Side-chain swaps in a minibinder against a streptococcal NUDIX hydrolase

The target is a NUDIX hydrolase from Streptococcus. The site is a largely hydrophobic patch of strands, bordered by loops and helices that carry charged residues.

Target sequence: MRAGILIYHPKLKSILTVYRYKNGQHYYVLPGGQIEESESPIEAAIREIKEEVQLIFKPEYLKPAFTYDSDDNQHIYFWTSYTGLENLTIGGEEKERSHSQNLYEARWISLSDFPHLPFRPKDLQIRILSFFTRFENR

Starting minibinder, 73 residues: SKEEEKEEEARKAKKLEKEIKEYLKKFKEGKIEFDEKKYDEFRKSMDMSKNQKSFFKLFKLFEELRDEVDERQ

A model of the two together, with the target as the first chain:
Amino acid sequence: MRAGILIYHPKLKSILTVYRYKNGQHYYVLPGGQIEESESPIEAAIREIKEEVQLIFKPEYLKPAFTYDSDDNQHIYFWTSYTGLENLTIGGEEKERSHSQNLYEARWISLSDFPHLPFRPKDLQIRILSFFTRFENR
Amino acid sequence: SKEEEKEEEARKAKKLEKEIKEYLKKFKEGKIEFDEKKYDEFRKSMDMSKNQKSFFKLFKLFEELRDEVDERQ
């Protein structure tokens, strides 16, 4: 089972993604990772974000977003608002792997640009759009 | 006591599931209005579960409740 967080920046009207350049391909993914046996899904989401983009969230700031099922995995997504730094650096293991042919970079992507991104996987992209359309219309 | 704690957590999760299901049913039928206080209580109770299977099940119910609330606004 995997966990992740949709981090929304209300001033930028943007969500936080991770840009990848790998084997000549450009694409975007959502930050997140495997839930370890000894941790809750919310603890996993907090840990993964700290490792990937060096952001620290308290559990009470994370709200339920949605679930997403694939053949091989179940995913739990939380969401939160963030108004801090617009410039983020990738930390930990992801930064150590970043080089000219295998890049990782945190990026704010506006909700207006997000539908047009080369995002992986596509069905998750559709779920994210559906989730945030509700906020834009409310 | 560790076994008793696991059994108590399972009982709490099952009770919470029943409460969310009953709330959702009444809300879908138009018998009750949205109560933000009750919604927050459900969310906080769900966040305490460390059993991944129970958490996932409760999370799906909570997602359904939120979606129904959004449709009515």

The binder meets the site mainly through its third helix, helped by its second helix and the loop between them. All structures here are computational predictions, and each outcome is calculated from the modelled interface rather than measured.

What does Gln52→Thr/Val69→Ile do to the starting binder? It is predicted to be neutral, so the start remains the best design so far. In the third helix, Gln52 rests against the target's Met1 and Ile35, while the shorter threonine reaches only Met1. Binder position 69 makes no lasting contact with either side chain.

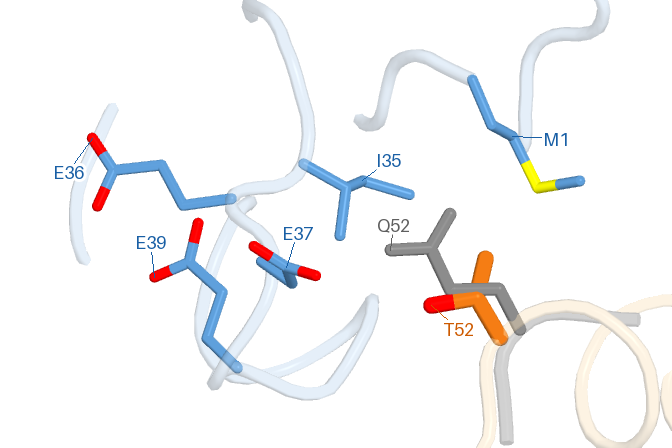
Gln52→Thr, with the old side chain in gray, the new one in orange, and target residues including Met1 and Ile35 in blue. Here and below, any dashes link polar atoms that lie close in one sampled model; the discussion ignores those that don't recur across predictions.

How does Glu63→Trp/Arg66→Trp, further along that helix, fare? Computed binding goes down. Glu63 lies against the target's Phe66, hydrogen-bonds to its Thr67 and forms a salt bridge with its Arg127, while Arg66 bonds to the target backbone at Pro64 and Ala65. The mutant cannot be placed reliably, perhaps because bulky rings cannot reproduce this polar network.

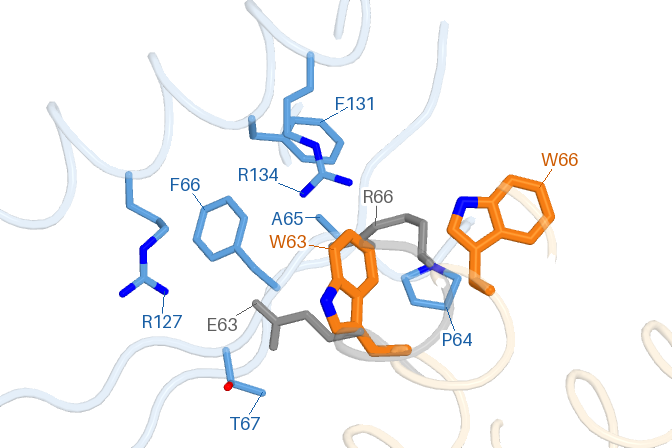
Glu63→Trp/Arg66→Trp beside target Pro64, Phe66, Thr67 and Arg127.

What follows from Gln52→Gly/Phe56→Asp? The pair is predicted to be deleterious. Phe56, in the third helix, normally covers the target's Met1, Thr67, Gln74 and Ile76. The mutant's position is uncertain, but both swaps remove packing surface, and the new aspartate may be repelled by the target's Asp69.

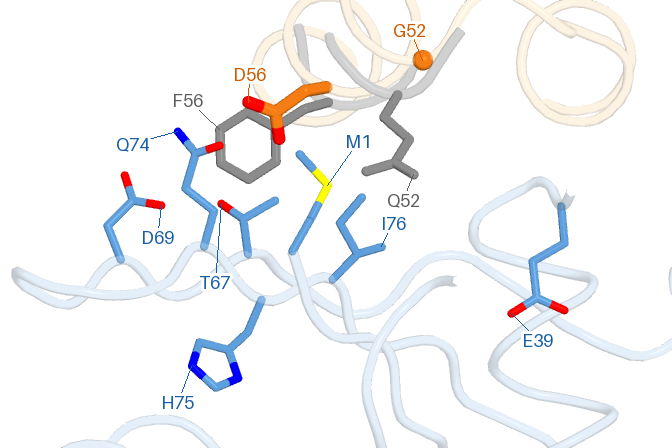
Gln52→Gly/Phe56→Asp laid onto the earlier design's pose, near target Met1, Thr67, Asp69 and Ile76.

Does Phe56→Tyr/Phe59→Gln make a difference? Computed binding stays about level. Tyr56 keeps the ring's contacts and adds a hydrogen bond to the target's Asp69. At the centre of the interface, Gln59 gives up much of the phenylalanine's packing, including that with target Ile76 and Phe78, but bonds to the target backbone at Phe66 and Tyr77. Gains and losses may cancel.

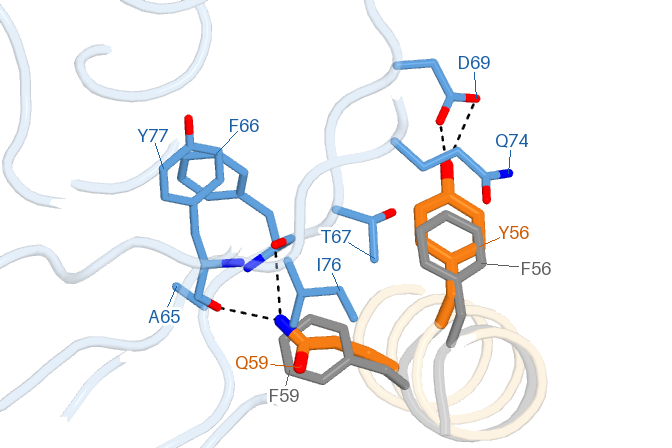
Phe56→Tyr/Phe59→Gln with target Phe66, Asp69, Ile76 and Tyr77.

What about Phe59→His/Arg66→Met? The predicted effect is neutral. Histidine preserves most of the ring's packing and hydrogen-bonds to the target backbone at Phe66 and Tyr77, while Met66 loses the arginine's backbone bonds and finds no stable partner. The central patch apparently accepts an uncharged polar group that can pair with the strand backbone.

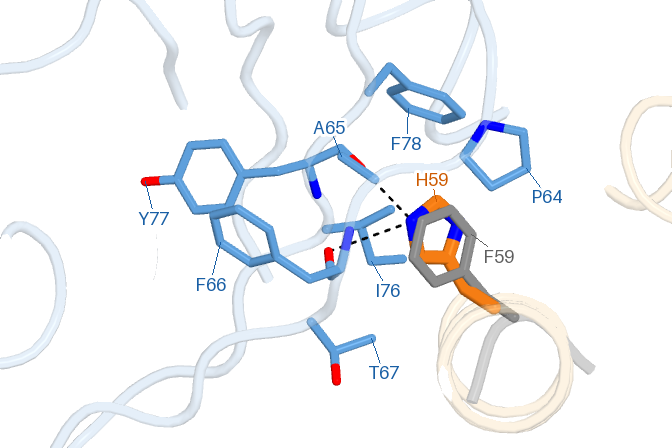
Phe59→His among target Phe66, Ile76, Tyr77 and Phe78.

How does the binder respond to Phe62→Tyr/Glu63→Pro? Its computed binding goes down, and no dependable binding arrangement emerges. Before the swap, Phe62 leans on the target's Pro64. Proline removes the charge with which Glu63 holds the target's Arg127 and may also distort the third helix, though the tyrosine's share cannot be separated out.

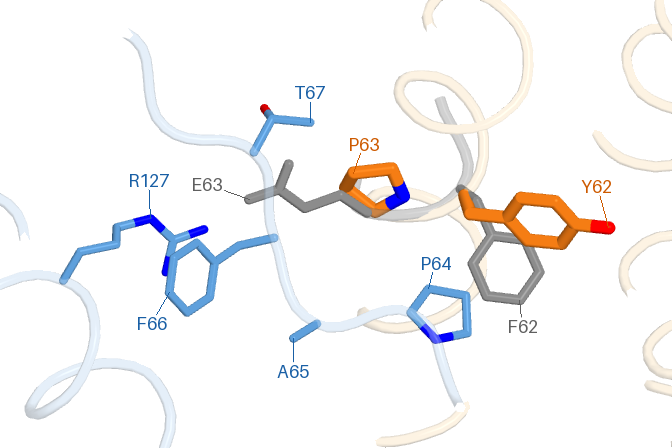
Phe62→Tyr/Glu63→Pro near target Pro64, Thr67 and Arg127.

What happens with Phe59→Leu/Glu63→Trp? This mutant is predicted to be deleterious. Leucine offers less surface to the central patch than phenylalanine, and tryptophan cannot form the salt bridge to the target's Arg127. Either could matter, as the modelled complex is too uncertain to reveal new contacts.

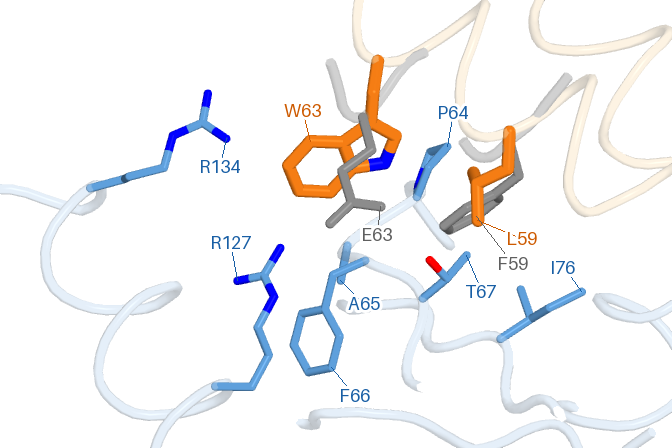
Phe59→Leu/Glu63→Trp with target Phe66, Thr67, Ile76 and Arg127.

Where does Arg43→Phe/Asp70→Glu leave the design? Computed binding is essentially unchanged. In the second helix, Arg43 meets only the target's Pro64, whereas phenylalanine also reaches its Leu62, Lys63 and Phe78. Near the end of the third helix, the longer acid at position 70 moves its salt bridge from target Arg134 to Arg138. The broader packing brings no net gain in this pairing.

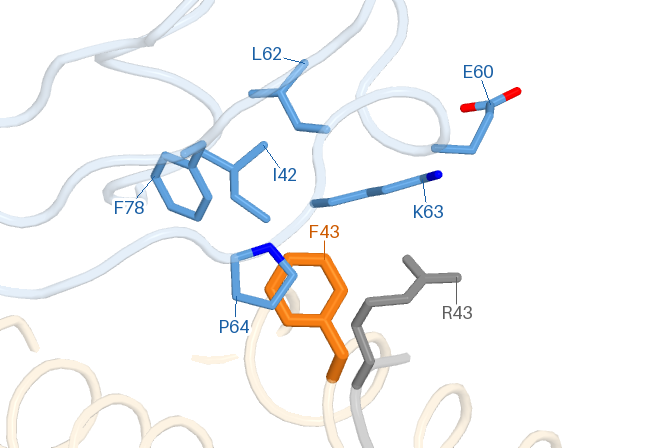
Arg43→Phe beside target Leu62, Lys63, Pro64 and Phe78.

And Arg43→Gln/Glu71→Tyr? These swaps are predicted to be neutral. Gln43 stays against the target's Pro64 and adds a hydrogen bond to the backbone of its Leu62. Binder position 71, late in the third helix, has no regular partner on the target before or after.

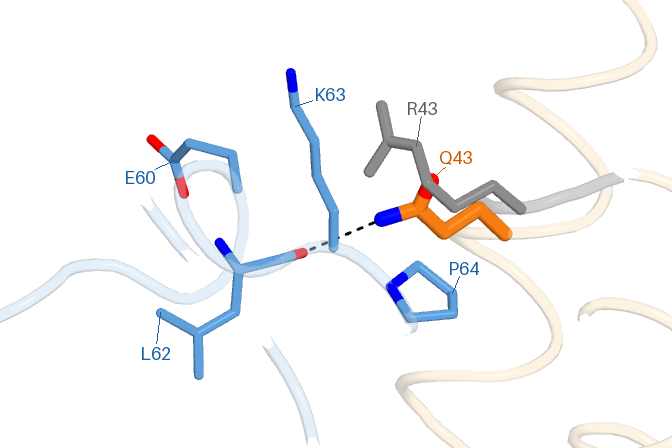
Arg43→Gln beside target Glu60, Leu62, Lys63 and Pro64.

What is the effect of Arg66→Leu/Gln73→Asp? Computed binding holds steady, and the start is still the best design so far. Leu66 only grazes the target's Pro64 and Arg138. Losing the arginine's backbone bonds may be offset by removing a positive charge from beside the target's Arg134. The binder's last residue, at position 73, stays out of the interface.

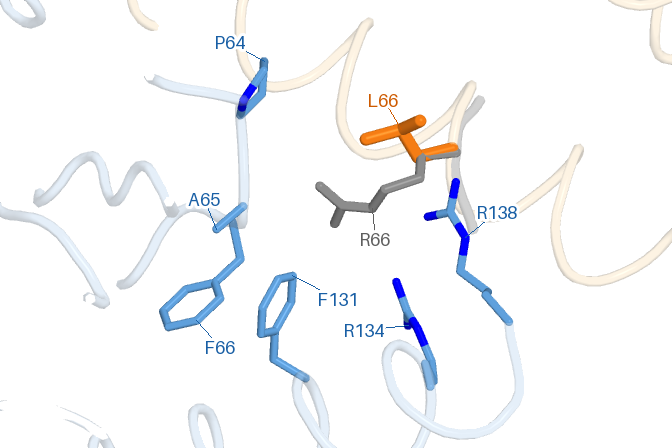
Arg66→Leu near target Pro64, Ala65, Arg134 and Arg138.

How does Met48→Gly/Phe62→Leu compare? Computed binding goes up sharply, making this the best design so far. Binder position 48, in the connecting loop, has no persistent target contact in either form, and Leu62 touches the target's Pro64 more lightly than phenylalanine does. Elsewhere, binder Arg43 gains a bond to the backbone of target Leu62, and binder Asp70 a salt bridge to target Arg138, while some other contacts disappear.

Both gains also occur in neutral mutants, so the contacts do not explain so large a change. Glycine may let the loop turn more easily, or the smaller leucine may let the helix settle differently. The two swaps are carried forward together.

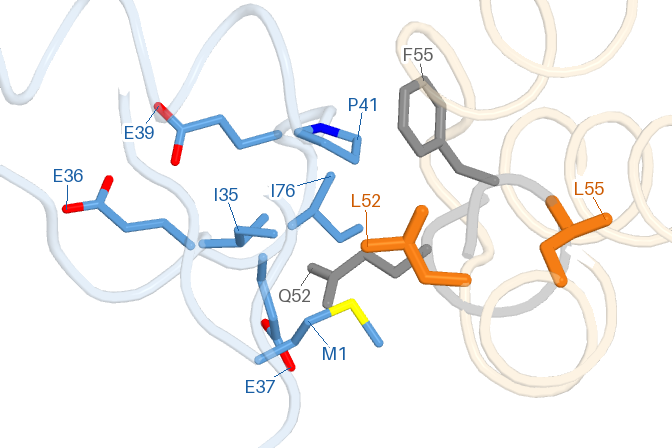
Gln52→Leu/Phe55→Leu near target Met1, Ile35, Pro41 and Ile76.



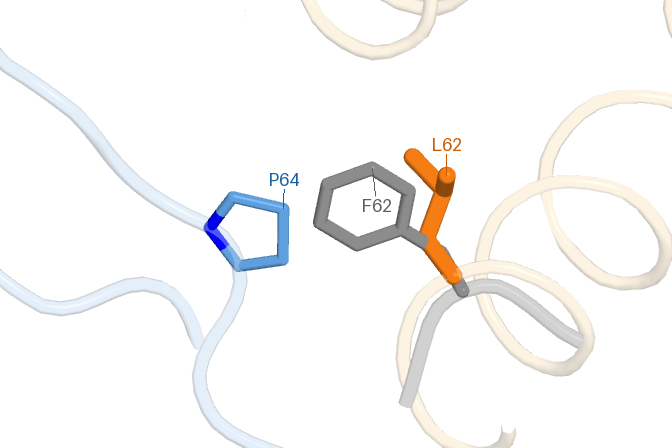
Phe62→Leu beside target Pro64.

What does Gln52→Leu/Phe55→Leu do, made in the starting design one step before the Gly48/Leu62 mutant? It is predicted to be deleterious relative to the start, and leaves the binder without a well-defined position. In the third helix, Phe55 normally nestles against the target's Pro41, Ile76 and Phe78. Leucine may fill that space less well, and Leu52 lacks glutamine's polar tip.

What comes of adding Gln52→Thr/Lys60→Thr to the Gly48/Leu62 design? Computed binding goes down. In this background, Gln52 hydrogen-bonds to the target backbone at Glu36 and Glu39. Threonine touches the target's Met1 and Ile35 but loses those bonds, while binder position 60 skims target Thr67 either way. The start lacks these bonds, which could explain why Thr52 is tolerated there, although the accompanying swap also differs.

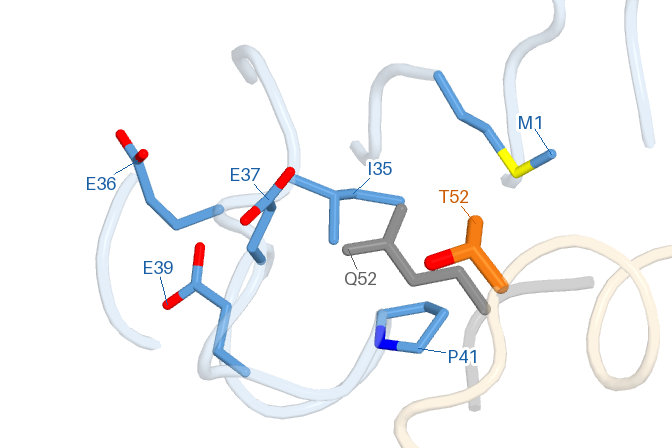
Gln52→Thr with target Met1, Ile35, Glu36 and Glu39.

How does Arg43→Phe/Phe56→Tyr turn out? It is predicted to be beneficial and becomes the best design so far. Phe43 trades a backbone hydrogen bond for packing across the target's Ile42, Lys63, Pro64 and Phe78. Tyr56 retains its ring contacts and offers its hydroxyl to target Asp69. Both changes look chemically well matched, but each has also appeared in a neutral pair, so neither can take the credit alone.

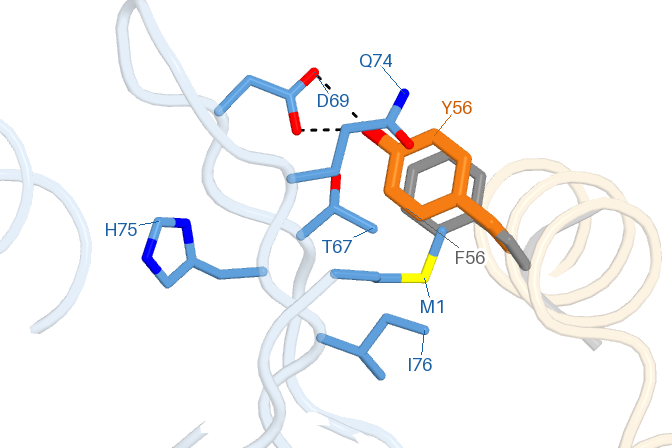
Phe56→Tyr among target Met1, Thr67, Asp69, Gln74 and Ile76.

What does Ser49→Asn/Phe59→Arg bring? Computed binding falls. Loop position 49 brushes the target's Ser40 and Pro41 with either side chain. Arg59 makes the same backbone bonds as glutamine and histidine at this position, but loses packing with target Phe66, Thr67 and Phe78. Burying a charge in this hydrophobic patch is a plausible cost.

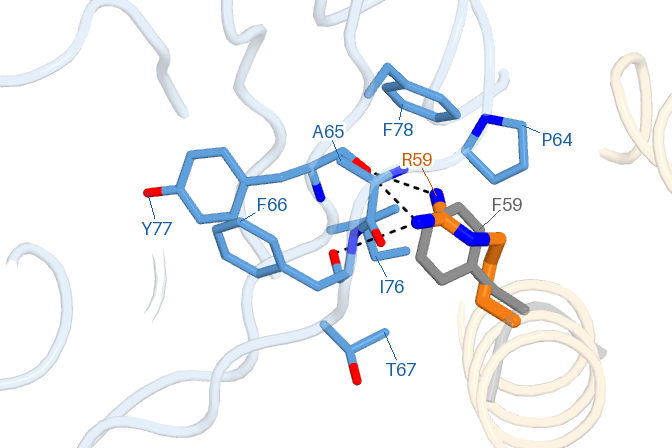
Phe59→Arg among target Pro64, Phe66, Ile76 and Tyr77.

What is the result of Tyr56→Asp/Glu63→Lys? The pair is predicted to be strongly deleterious, and the model finds no convincing placement. Aspartate removes the ring and puts an acid where tyrosine bonds to the target's Asp69. Lysine puts a positive charge where glutamate pairs with the target's Arg127. Attraction probably turns to repulsion in both places.

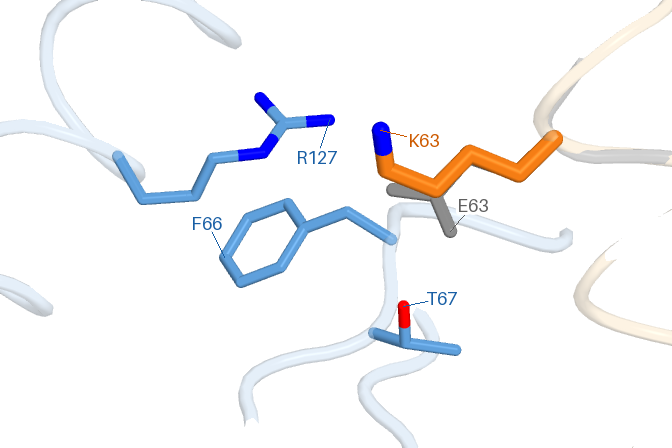
Glu63→Lys laid onto the earlier design's pose, with target Phe66, Thr67 and Arg127.

Does Asp47→Phe/Asp70→Trp shift the balance? The prediction is neutral, and the swaps are not kept. In the second helix, Phe47 maintains contact with the target's Ile42, reaches its Pro59 and gains a backbone hydrogen bond to its Ser40. Trp70 replaces salt bridges to target Arg134 and Arg138 with packing against those residues and Phe131. At this edge, added surface may roughly repay lost charge pairing.

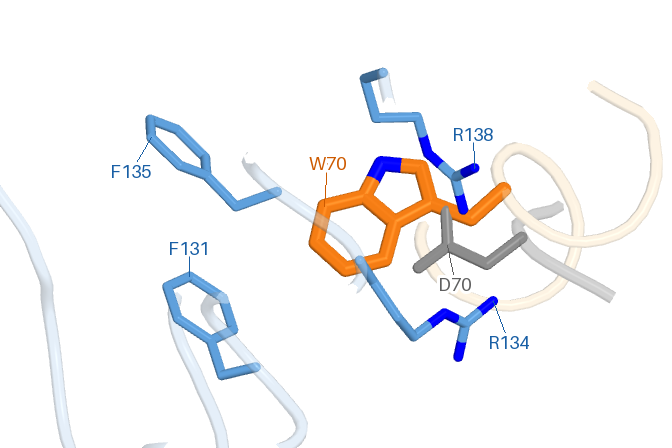
Asp70→Trp beside target Phe131, Arg134, Phe135 and Arg138.

How about Phe43→Arg/Phe59→Glu? Computed binding goes down steeply. Both swaps replace rings lying on the target's Pro64 and Phe78 with charged groups, and the mutant's orientation becomes uncertain. Since earlier designs accommodate Arg43, a carboxylate in the central patch is the likelier cause, though it is not tested alone.

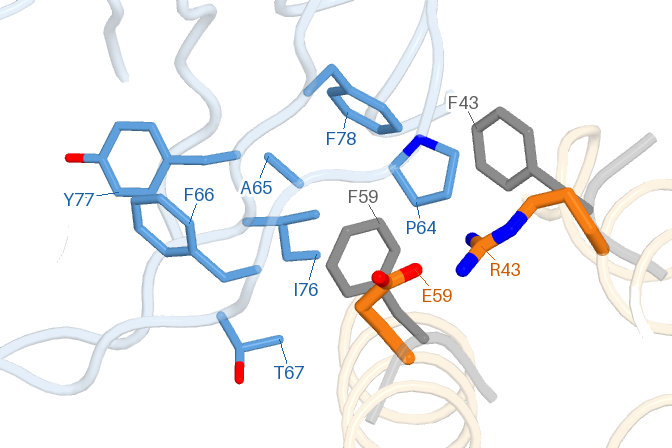
Phe43→Arg/Phe59→Glu near target Pro64, Phe66, Ile76 and Phe78.

What changes with Asp47→Ala/Ser49→Phe? Computed binding goes up, and both swaps are kept. Asp47 rests on the target's Ile42, whereas alanine makes only glancing contact there and at target Ser40. Phe49, like serine, merely brushes the target's Ser40 and Pro41. The contacts offer no clear explanation, although removing an acid near the target's Glu39 and Glu43 might ease repulsion.

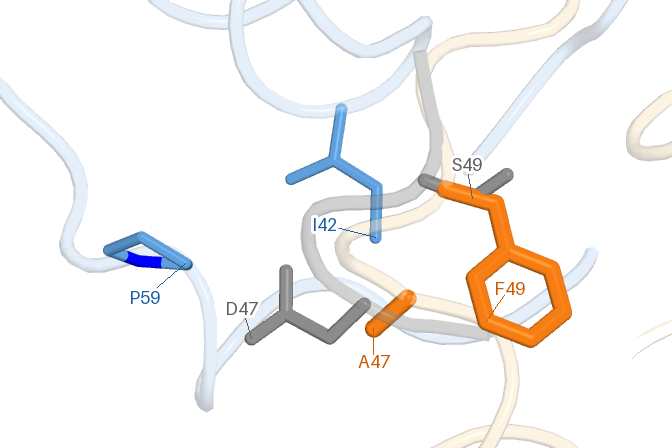
Asp47→Ala/Ser49→Phe with target Ile42 and Pro59.

This mutant is the best design overall. It carries Arg43→Phe/Asp47→Ala/Met48→Gly/Ser49→Phe/Phe56→Tyr/Phe62→Leu, its interface is confidently modelled, and its predicted binding is far better than that of the start.

Final sequence: SKEEEKEEEARKAKKLEKEIKEYLKKFKEGKIEFDEKKYDEFFKSMAGFKNQKSFYKLFKLLEELRDEVDERQ

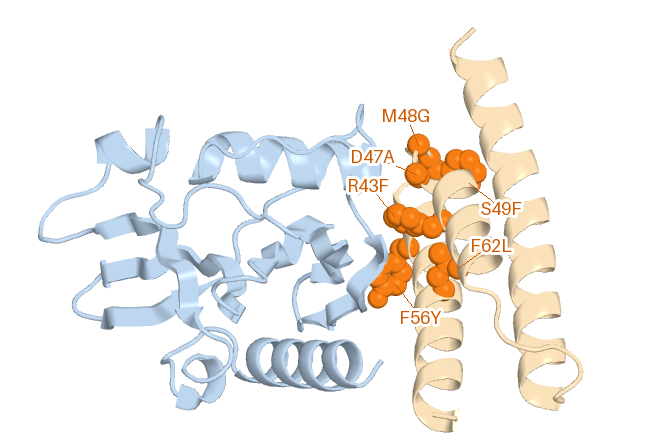
The whole final complex, with the target in pale blue, the binder in pale orange, and side chains that differ from the start as orange spheres.

The predictions favor a binder that lays aromatic side chains over the target's strands. Binder Phe43, Phe55 and Phe59 cover the patch around target Pro64, Ile76 and Phe78, while binder Tyr56 combines ring packing with a hydrogen bond to target Asp69. Binder position 59 also tolerates histidine or glutamine in the pairs tested.

Around that core, they favor matched polar groups. Binder Glu63 engages target Thr67 and Arg127, and every mutant that replaces it has lower computed binding, though always alongside another swap. Binder Lys50 and Gln52 bond to the backbone of the target loop running from Ile35 to Ser40, and binder Asp67 and Asp70 pair with target Arg134 and Arg138. Gly48 with Leu62, and Ala47 with Phe49, are favored despite little direct contact, so the binder's loop and the fringe of the interface also deserve attention.

The predictions argue against a charge at binder position 59, an acid at 56, and tryptophan, proline or lysine at 63. More tentatively, they also discourage shrinking Phe55 or removing the hydrogen-bonding tip of Gln52.